The target is the 16S rRNA (guanine(966)-N(2))-methyltransferase RsmD from Actinomycetota.

Target sequence: MAVRLMRVIAGQYRGLRIRAPRGPGTRPATGRVRESVFSALGSVVVGARVLDLYAGSGSFGIESLSRGGRSALFVERSRPALAALRSNLQFMGIGDRAEVAATTVERFVTRGEEWRRFDIVFADPPWDISSETLAGILVLVSRWMNPDAVAIVTRRAGDDAPAVSGMEVADQRRHGDAEVIRYSRE

Starting minibinder: NKRKEIKKELKKNAREFTQLLIFVIIKLLNADDDDDDDGKDAKDDIINVLKEMLKLLGKMVKEIKELKKQ

Predicted starting complex, target first:
Amino acid sequence: MAVRLMRVIAGQYRGLRIRAPRGPGTRPATGRVRESVFSALGSVVVGARVLDLYAGSGSFGIESLSRGGRSALFVERSRPALAALRSNLQFMGIGDRAEVAATTVERFVTRGEEWRRFDIVFADPPWDISSETLAGILVLVSRWMNPDAVAIVTRRAGDDAPAVSGMEVADQRRHGDAEVIRYSRE
Amino acid sequence: NKRKEIKKELKKNAREFTQLLIFVIIKLLNADDDDDDDGKDAKDDIINVLKEMLKLLGKMVKEIKELKKQ
Repeated sequence: MAVRLMRVIAGQYRGLRIRAPRGPGTRPATGRVRESVFSALGSVVVGARVLDLYAGSGSFGIESLSRGGRSALFVERSRPALAALRSNLQFMGIGDRAEVAATTVERFVTRGEEWRRFDIVFADPPWDISSETLAGILVLVSRWMNPDAVAIVTRRAGDDAPAVSGMEVADQRRHGDAEVIRYSRE
Repeated sequence: NKRKEIKKELKKNAREFTQLLIFVIIKLLNADDDDDDDGKDAKDDIINVLKEMLKLLGKMVKEIKELKKQ
């Protein structure tokens, strides 16, 4: 059986391997999902301050930096995921533009520093997350989103895009077994 | 029209309050399942969300008082 290789798609780090976490656990977003997300983002990523919630290997935040993002903050708790994430950041030499918060997303969004602001938020939560829990997280994170910021949320295909006070669903697309939902500020 | 703007903001704040309340309830109902966490971190997270909900209540009280003047 072939192991699917994950690589940076475009930009400064194009073609470099993104190491996956060891063991059972997170399912990384496919290259097709990442290509679709970043094609839709276009130039919005240039100069963007990025928050990568449920970061895993860091594929969304790393791709953002490769395409000209200013900085990325990665939130991840899992020890295998953190090891892969830190290895990827070190391998690519991204240290001065990347920050890793080794904590849960729920802890981060309830205790984050109020002066921080983000232009792009990625959230790839566990697929069994309830719509109500996800909505609460998104309400909390919206306080750190600049007025023109977007949140890109992935869910299992067929799951709802929860209503989030202060945000609206700007786009929703299905890619195989995943839904990709784009929220914008109202 | 100022009255319409206040009503819109009040509805937004009420929806936000409701979504945070549901979030807190879910965390409280799942507290027994936090044995694999530090436990005390979950309590502090709930307190922080409750503080945000108190801020929203204050905003809504102010907005309701303003609507009574209009």

All structures and binding outcomes here are computed predictions, and none has been measured.

## Variant 1: R15Y+E16D+L20Y

On the binder's first helix, R15 grazes target S165, E16 lies against target V139 and pairs with R143, and L20 rests on target V139 and L140. With R15Y+E16D+L20Y, predicted binding goes down sharply, so the starting design remains the parent, the best so far. No reliable complex emerges. Tyrosine may crowd the leucine's site and aspartate may fall short of R143, but their effects cannot be separated.

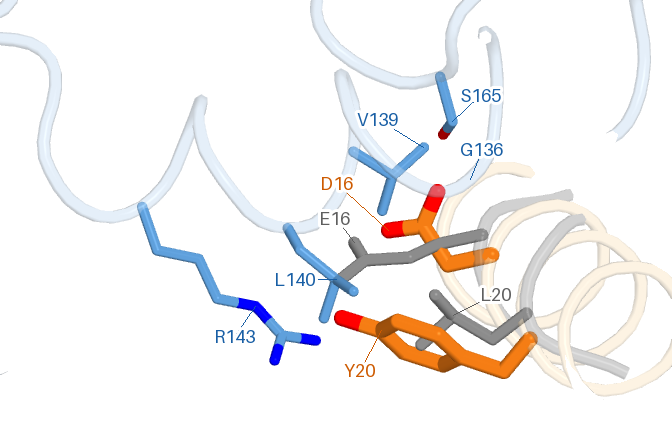
L20Y and E16D overlaid on the parent's pose near target V139, L140 and R143, with old side chains gray, new ones orange and target residues blue. Dashes in these pictures mark polar contacts in a single prediction; only those that persist from model to model count as bonds in the text.

## Variant 2: E16P+L20A+K55N

Binder E16 and L20, both on target V139, change along with K55, which skims target E114. In this variant, predicted recognition of the target is far poorer than in the parent. The binder's placement becomes uncertain. Proline probably disturbs the helix, while alanine would cover less of the target's hydrophobic surface.

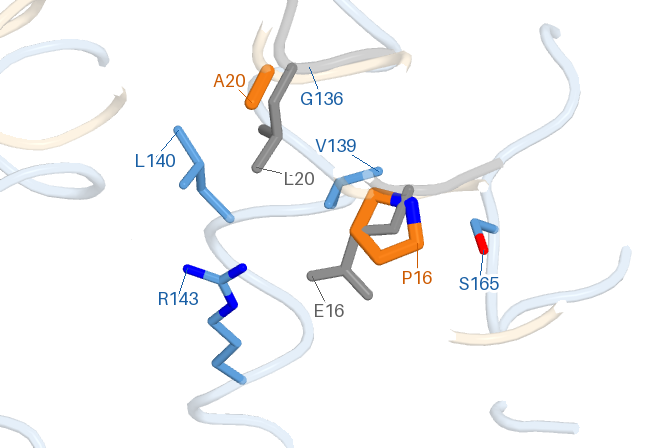
E16P and L20A overlaid on the parent's pose, beside target V139, L140 and R143.

## Variant 3: Q19H+D37E

Binder Q19 touches target V139 and hydrogen-bonds to the backbone of A163 and S165, while binder D37 pairs with target R77. Introducing Q19H+D37E greatly lowers predicted affinity. There is no trustworthy pose to inspect, but a histidine ring may be unable to reproduce the amide's hydrogen bonds. D37E could also contribute.

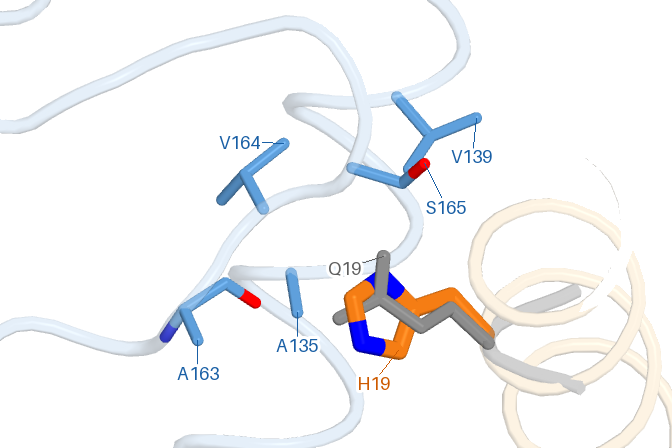
Q19H beside target V139, A163 and S165.

## Variant 4: R15Y+L20A

These mutations replace binder R15, at the edge of target S165, and L20, on target V139 and L140. As far as predicted binding goes, the pair is strongly detrimental. No convincing binding mode remains. Losing leucine is the likelier cause, since the arginine makes so little contact.

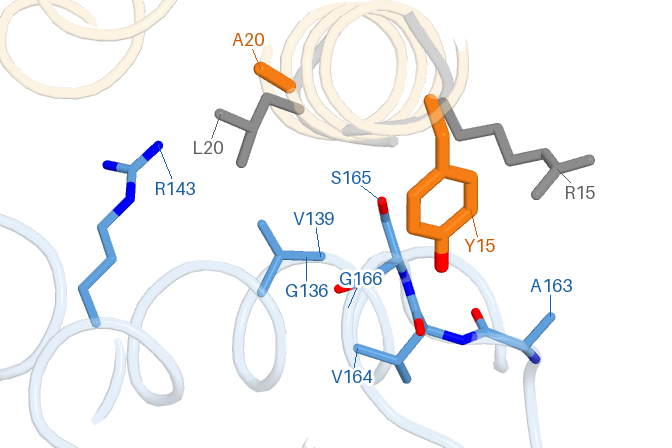
L20A and R15Y overlaid on the parent's pose, near target G136, V139 and S165.

## Variant 5: D44E+D45I

On the binder's second helix, D44 forms a salt bridge with target R111, and D45 pairs with target R107 and R111 and hydrogen-bonds to T110. The binder with D44E+D45I is a much stronger predicted hit and becomes the parent.

E44 now pairs with target R107, and I45 nestles against target E106 and R107. The gain comes despite lost contacts elsewhere, including binder D37 with target R77 and binder V49 with target T110. Charged side chains have nonpolar stems, and covering those may be worth more than exposed salt bridges. Both replacements also suit a helix better than aspartate, and neither can take sole credit.

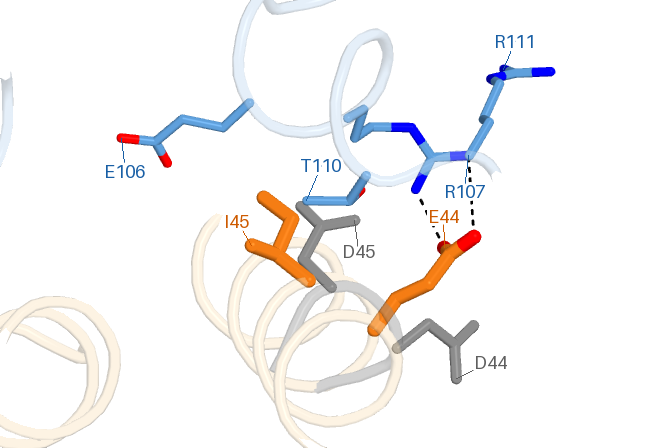
D45I and D44E with target E106, R107, T110 and R111.

## Variant 6: E16Q+D41E

In the new parent, binder E16 lies against target V139 and S165, and binder D41 pairs with target R107. With E16Q+D41E, predicted binding goes up, and both mutations are carried forward.

Q16 keeps the packing and adds a hydrogen bond to the target's S165 backbone, plausibly because an amide can donate as well as accept. The longer E41 hydrogen-bonds to target T104 and leans on R107. Binder L20 also reaches target G136, and binder K55 pairs with target E114, although binder E52 now sits near that same negative charge.

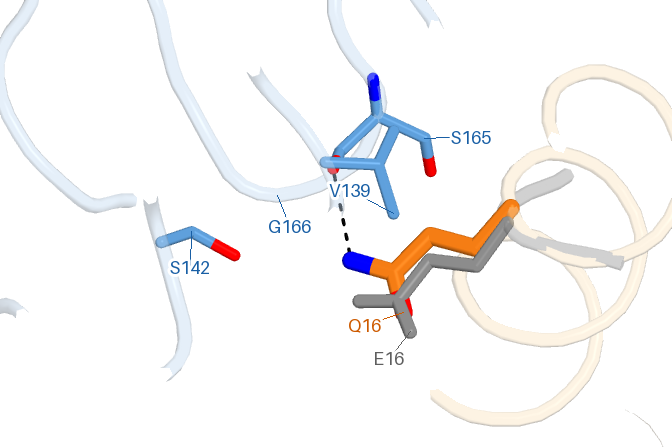
E16Q beside target V139 and S165.

## Variant 7: K27R+D36N

Binder K27 forms a salt bridge with target E106, while D36 has no lasting contact. In the K27R+D36N variant, predicted recognition is about equal to that of the parent, which is retained. Arginine preserves the bridge and N36 stays unengaged, suggesting that either positive side chain serves at 27.

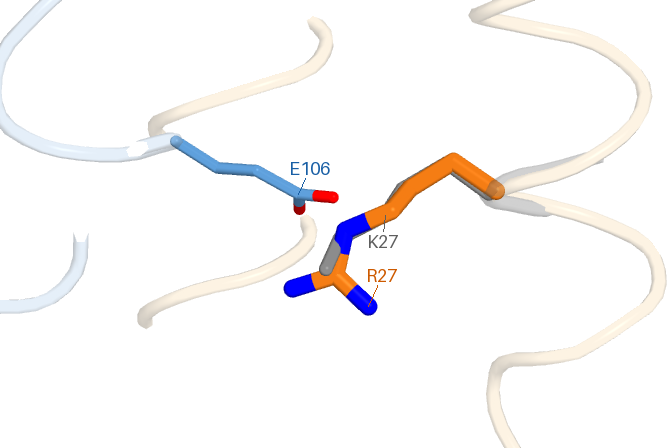
K27R beside target E106.

## Variant 8: L20A+F23L

Binder L20 covers target G136, V139 and L140. A helical turn away, binder F23 covers target E106, T133, G136 and I137. Introducing L20A+F23L steeply lowers predicted affinity. The complex is no longer well defined, perhaps because shrinking both neighbours removes too much of its hydrophobic centre.

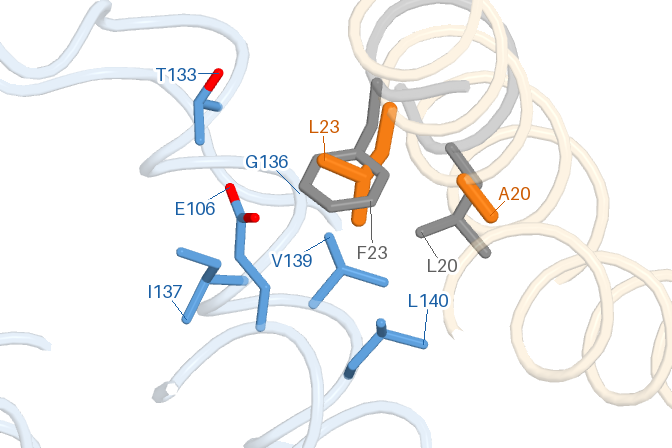
F23L and L20A among target T133, G136, V139 and L140.

## Variant 9: L20A+F23Y

The same binder pair, meeting over target G136, now becomes alanine and tyrosine. For predicted binding, L20A+F23Y is severely detrimental. Again no dependable pose results. Keeping a ring at 23 does not rescue a design with L20A, though the added hydroxyl could carry its own cost.

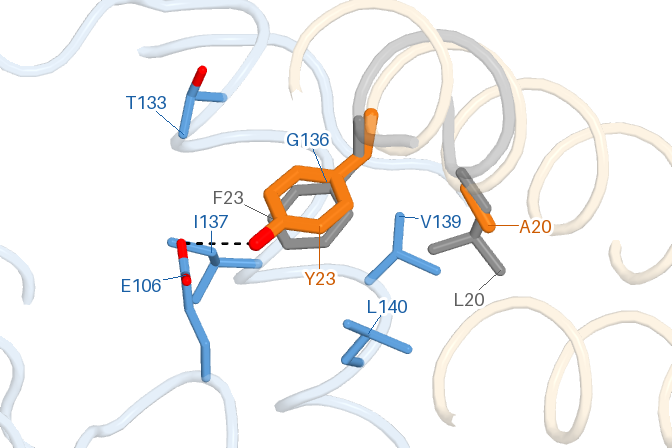
F23Y and L20A among target E106, G136, V139 and L140.

## Variant 10: R15E+F23R

Binder R15 only brushes target S165, whereas F23 sits on the patch around target G136 and I137. The binder with R15E+F23R is a far weaker predicted hit than the parent. Its position is unresolved, but putting a charge on that largely nonpolar patch is probably costly, even with target E106 nearby.

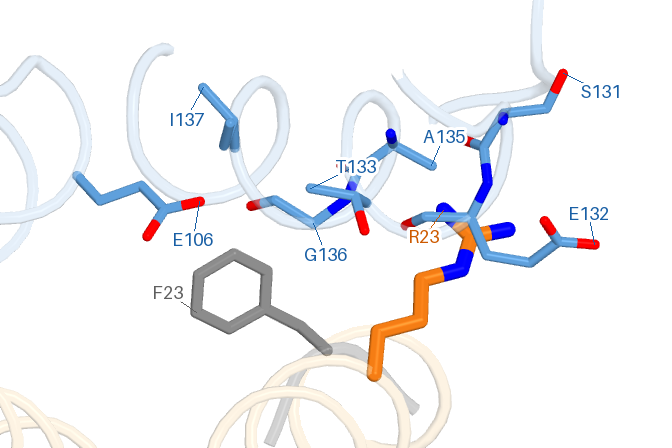
F23R overlaid on the parent's pose, near target E106, T133, G136 and I137.

## Variant 11: D36Y+I45H

Binder D36 has no steady partner, and I45 rests against target E106 and R107. With D36Y+I45H, predicted binding falls a long way. Y36 remains unengaged, while H45 touches target E106 and T110 and leaves R107. Binder E41 loses its bond to target T104, and binder E44 its bridge to R107. The polar ring seems to unsettle this whole stretch.

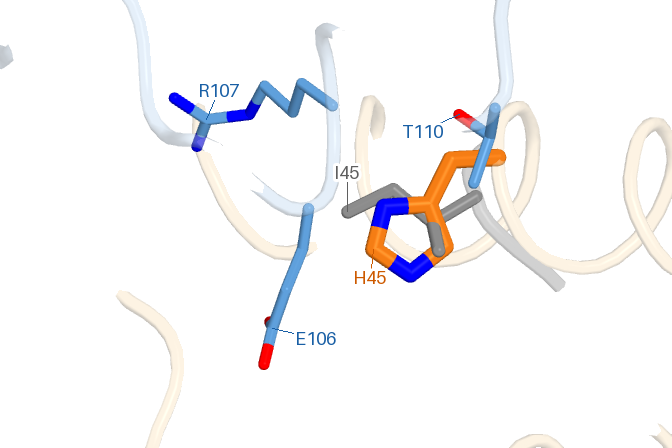
I45H with target E106, R107 and T110.

## Variant 12: K12I+R15G+E52Y

Binder K12 touches target G166 and bonds through its backbone to S165, which binder R15 grazes. Binder E52 pairs with target R143 but lies close to target E114. In this variant, predicted recognition improves, making it the new parent.

I12 and G15 keep their predecessors' contacts, and Y52 lies against R143 without the salt bridge. Relief of repulsion from E114 is a plausible explanation, although none of these mutations is tested alone.

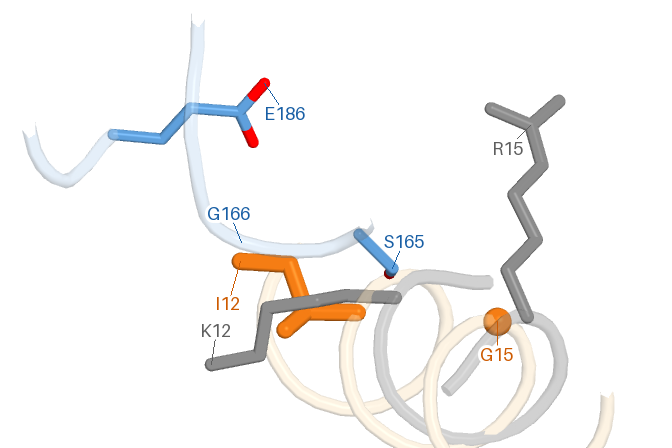
K12I and R15G near target S165, G166 and E186.

## Variant 13: K11R+D37V

Binder K11 scarcely reaches target S165, and D37 now has no stable contact. Introducing K11R+D37V keeps predicted affinity about level, and the parent stays. R11 gains a salt bridge to target E186, which binder K8 also touches. These contacts at the target's chain end may be too exposed to add much.

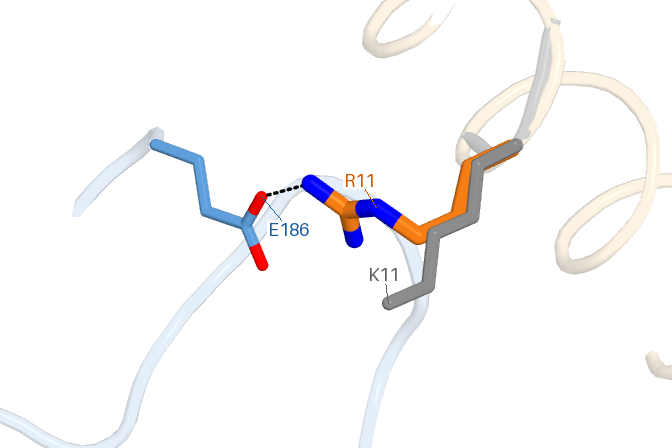
K11R beside target E186.

## Variant 14: K11R+N48G+K69E

Binder K11, near target S165, changes together with N48, which rests on target T110, and K69, which has no regular partner. As far as predicted binding goes, the combination is neutral and is not kept. The contacts with target E186 reappear, while G48 nearly lets go of T110. Either these contacts matter little or their effects cancel.

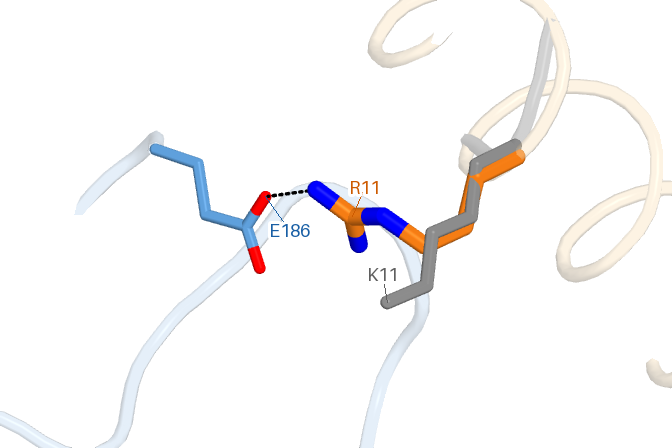
K11R with target E186 in this variant.

## Variant 15: F23L+D36G+D37V

Binder F23 contacts target E106, T133 and G136, while D36 and D37 make no persistent contact. The binder with F23L+D36G+D37V is a predicted hit comparable to the parent, which stays. L23 loses E106 but still covers T133 and G136, which apparently suffices. This points to L20A as the main liability in variant 8, though the parents differ.

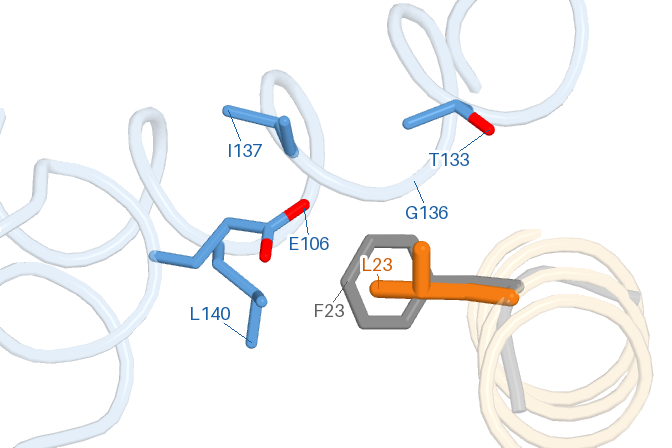
F23L near target E106, T133 and G136.

## Variant 16: Q16F+L20T

Binder Q16 touches target V139 and hydrogen-bonds to the S165 backbone, and binder L20 spans target G136, V139 and L140. With Q16F+L20T, predicted binding goes down. F16 keeps the packing but lacks the hydrogen bond, and the shorter T20 misses G136. Either loss could explain the decline, which a new contact between binder Y52 and target L140 does not offset.

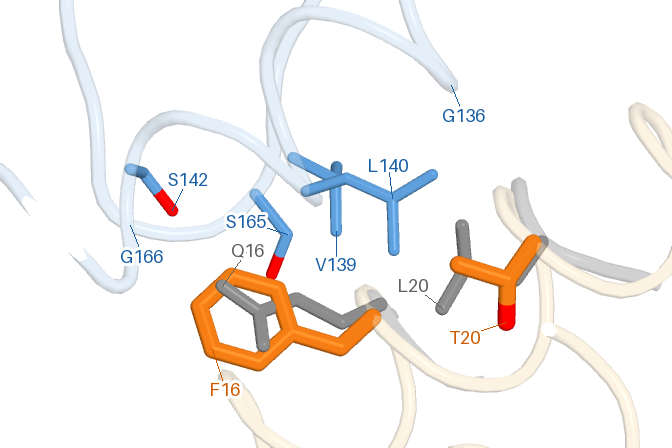
Q16F and L20T with target G136, V139, L140 and S165.

## Variant 17: Q16M+F23I+I45A

Binder Q16 bonds to target S165, F23 covers target E106, T133 and G136, and I45 meets target E106 and R107. In this variant, predicted recognition is far poorer than in the parent.

M16 retains packing and bonds to S165 through its own backbone. I23 and A45 both leave E106, with A45 touching target T110 instead. Binder E41 gains a bridge to target R107, but binder L20, I26 and K27 lose target G136, E132 and E106, respectively. Losses this widespread suggest that the helices sit differently.

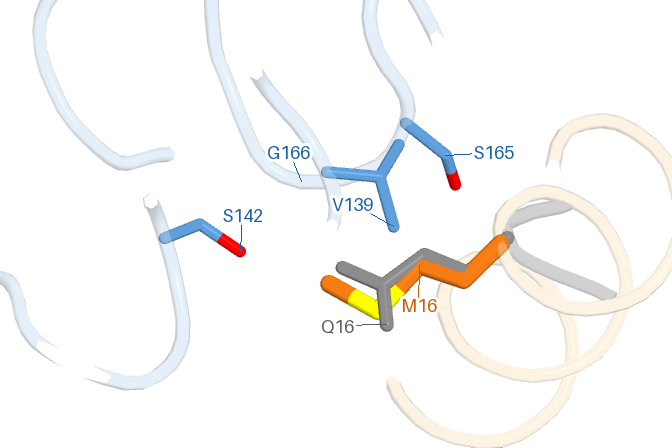
Q16M beside target V139 and S165.

## The resulting design

The best predicted design is variant 12, which carries K12I+R15G+E16Q+D41E+D44E+D45I+E52Y. It has a confidently modelled interface and is expected to bind far better than the start.

Final sequence: NKRKEIKKELKINAGQFTQLLIFVIIKLLNADDDDDDDGKEAKEIIINVLKYMLKLLGKMVKEIKELKKQ

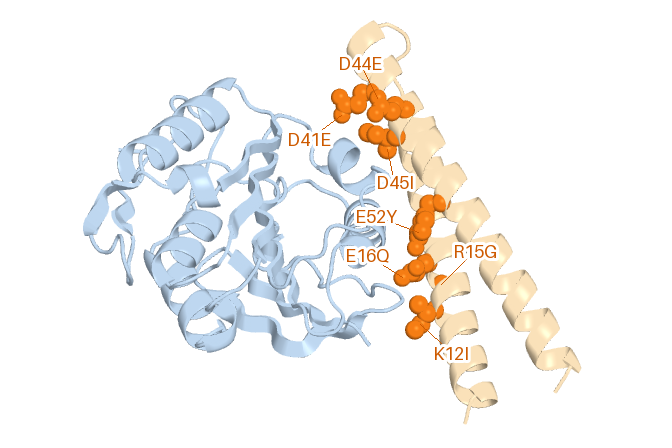
The final complex, with the target pale blue, the binder pale orange and side chains that differ from the start as orange spheres.

## What the predictions favor

The predictions favor a hydrophobic face against the target helix running from E132 to L140. Leucine is preferred at binder position 20, where every variant with alanine, threonine or tyrosine fares worse, though always alongside other mutations. Position 23 accepts phenylalanine or leucine, and the untested binder I22 and I26 rest on target E132.

Beside that face, the favored design uses glutamines at 16 and 19 to bond to the backbone of the target's A163 to S165 loop, and a positive side chain at 27 to meet target E106. On the second helix, it has isoleucine at 45 against target E106 and R107, glutamates at 41 and 44 reaching target T104 and R107, and tyrosine at 52 on target R143.

Extra contact with target E186 brings no evident gain, and binder positions 36 and 37 appear tolerant in the final design. The combined results argue against shrinking binder L20 or I45, histidine at 19 or 45, arginine at 23 and proline at 16.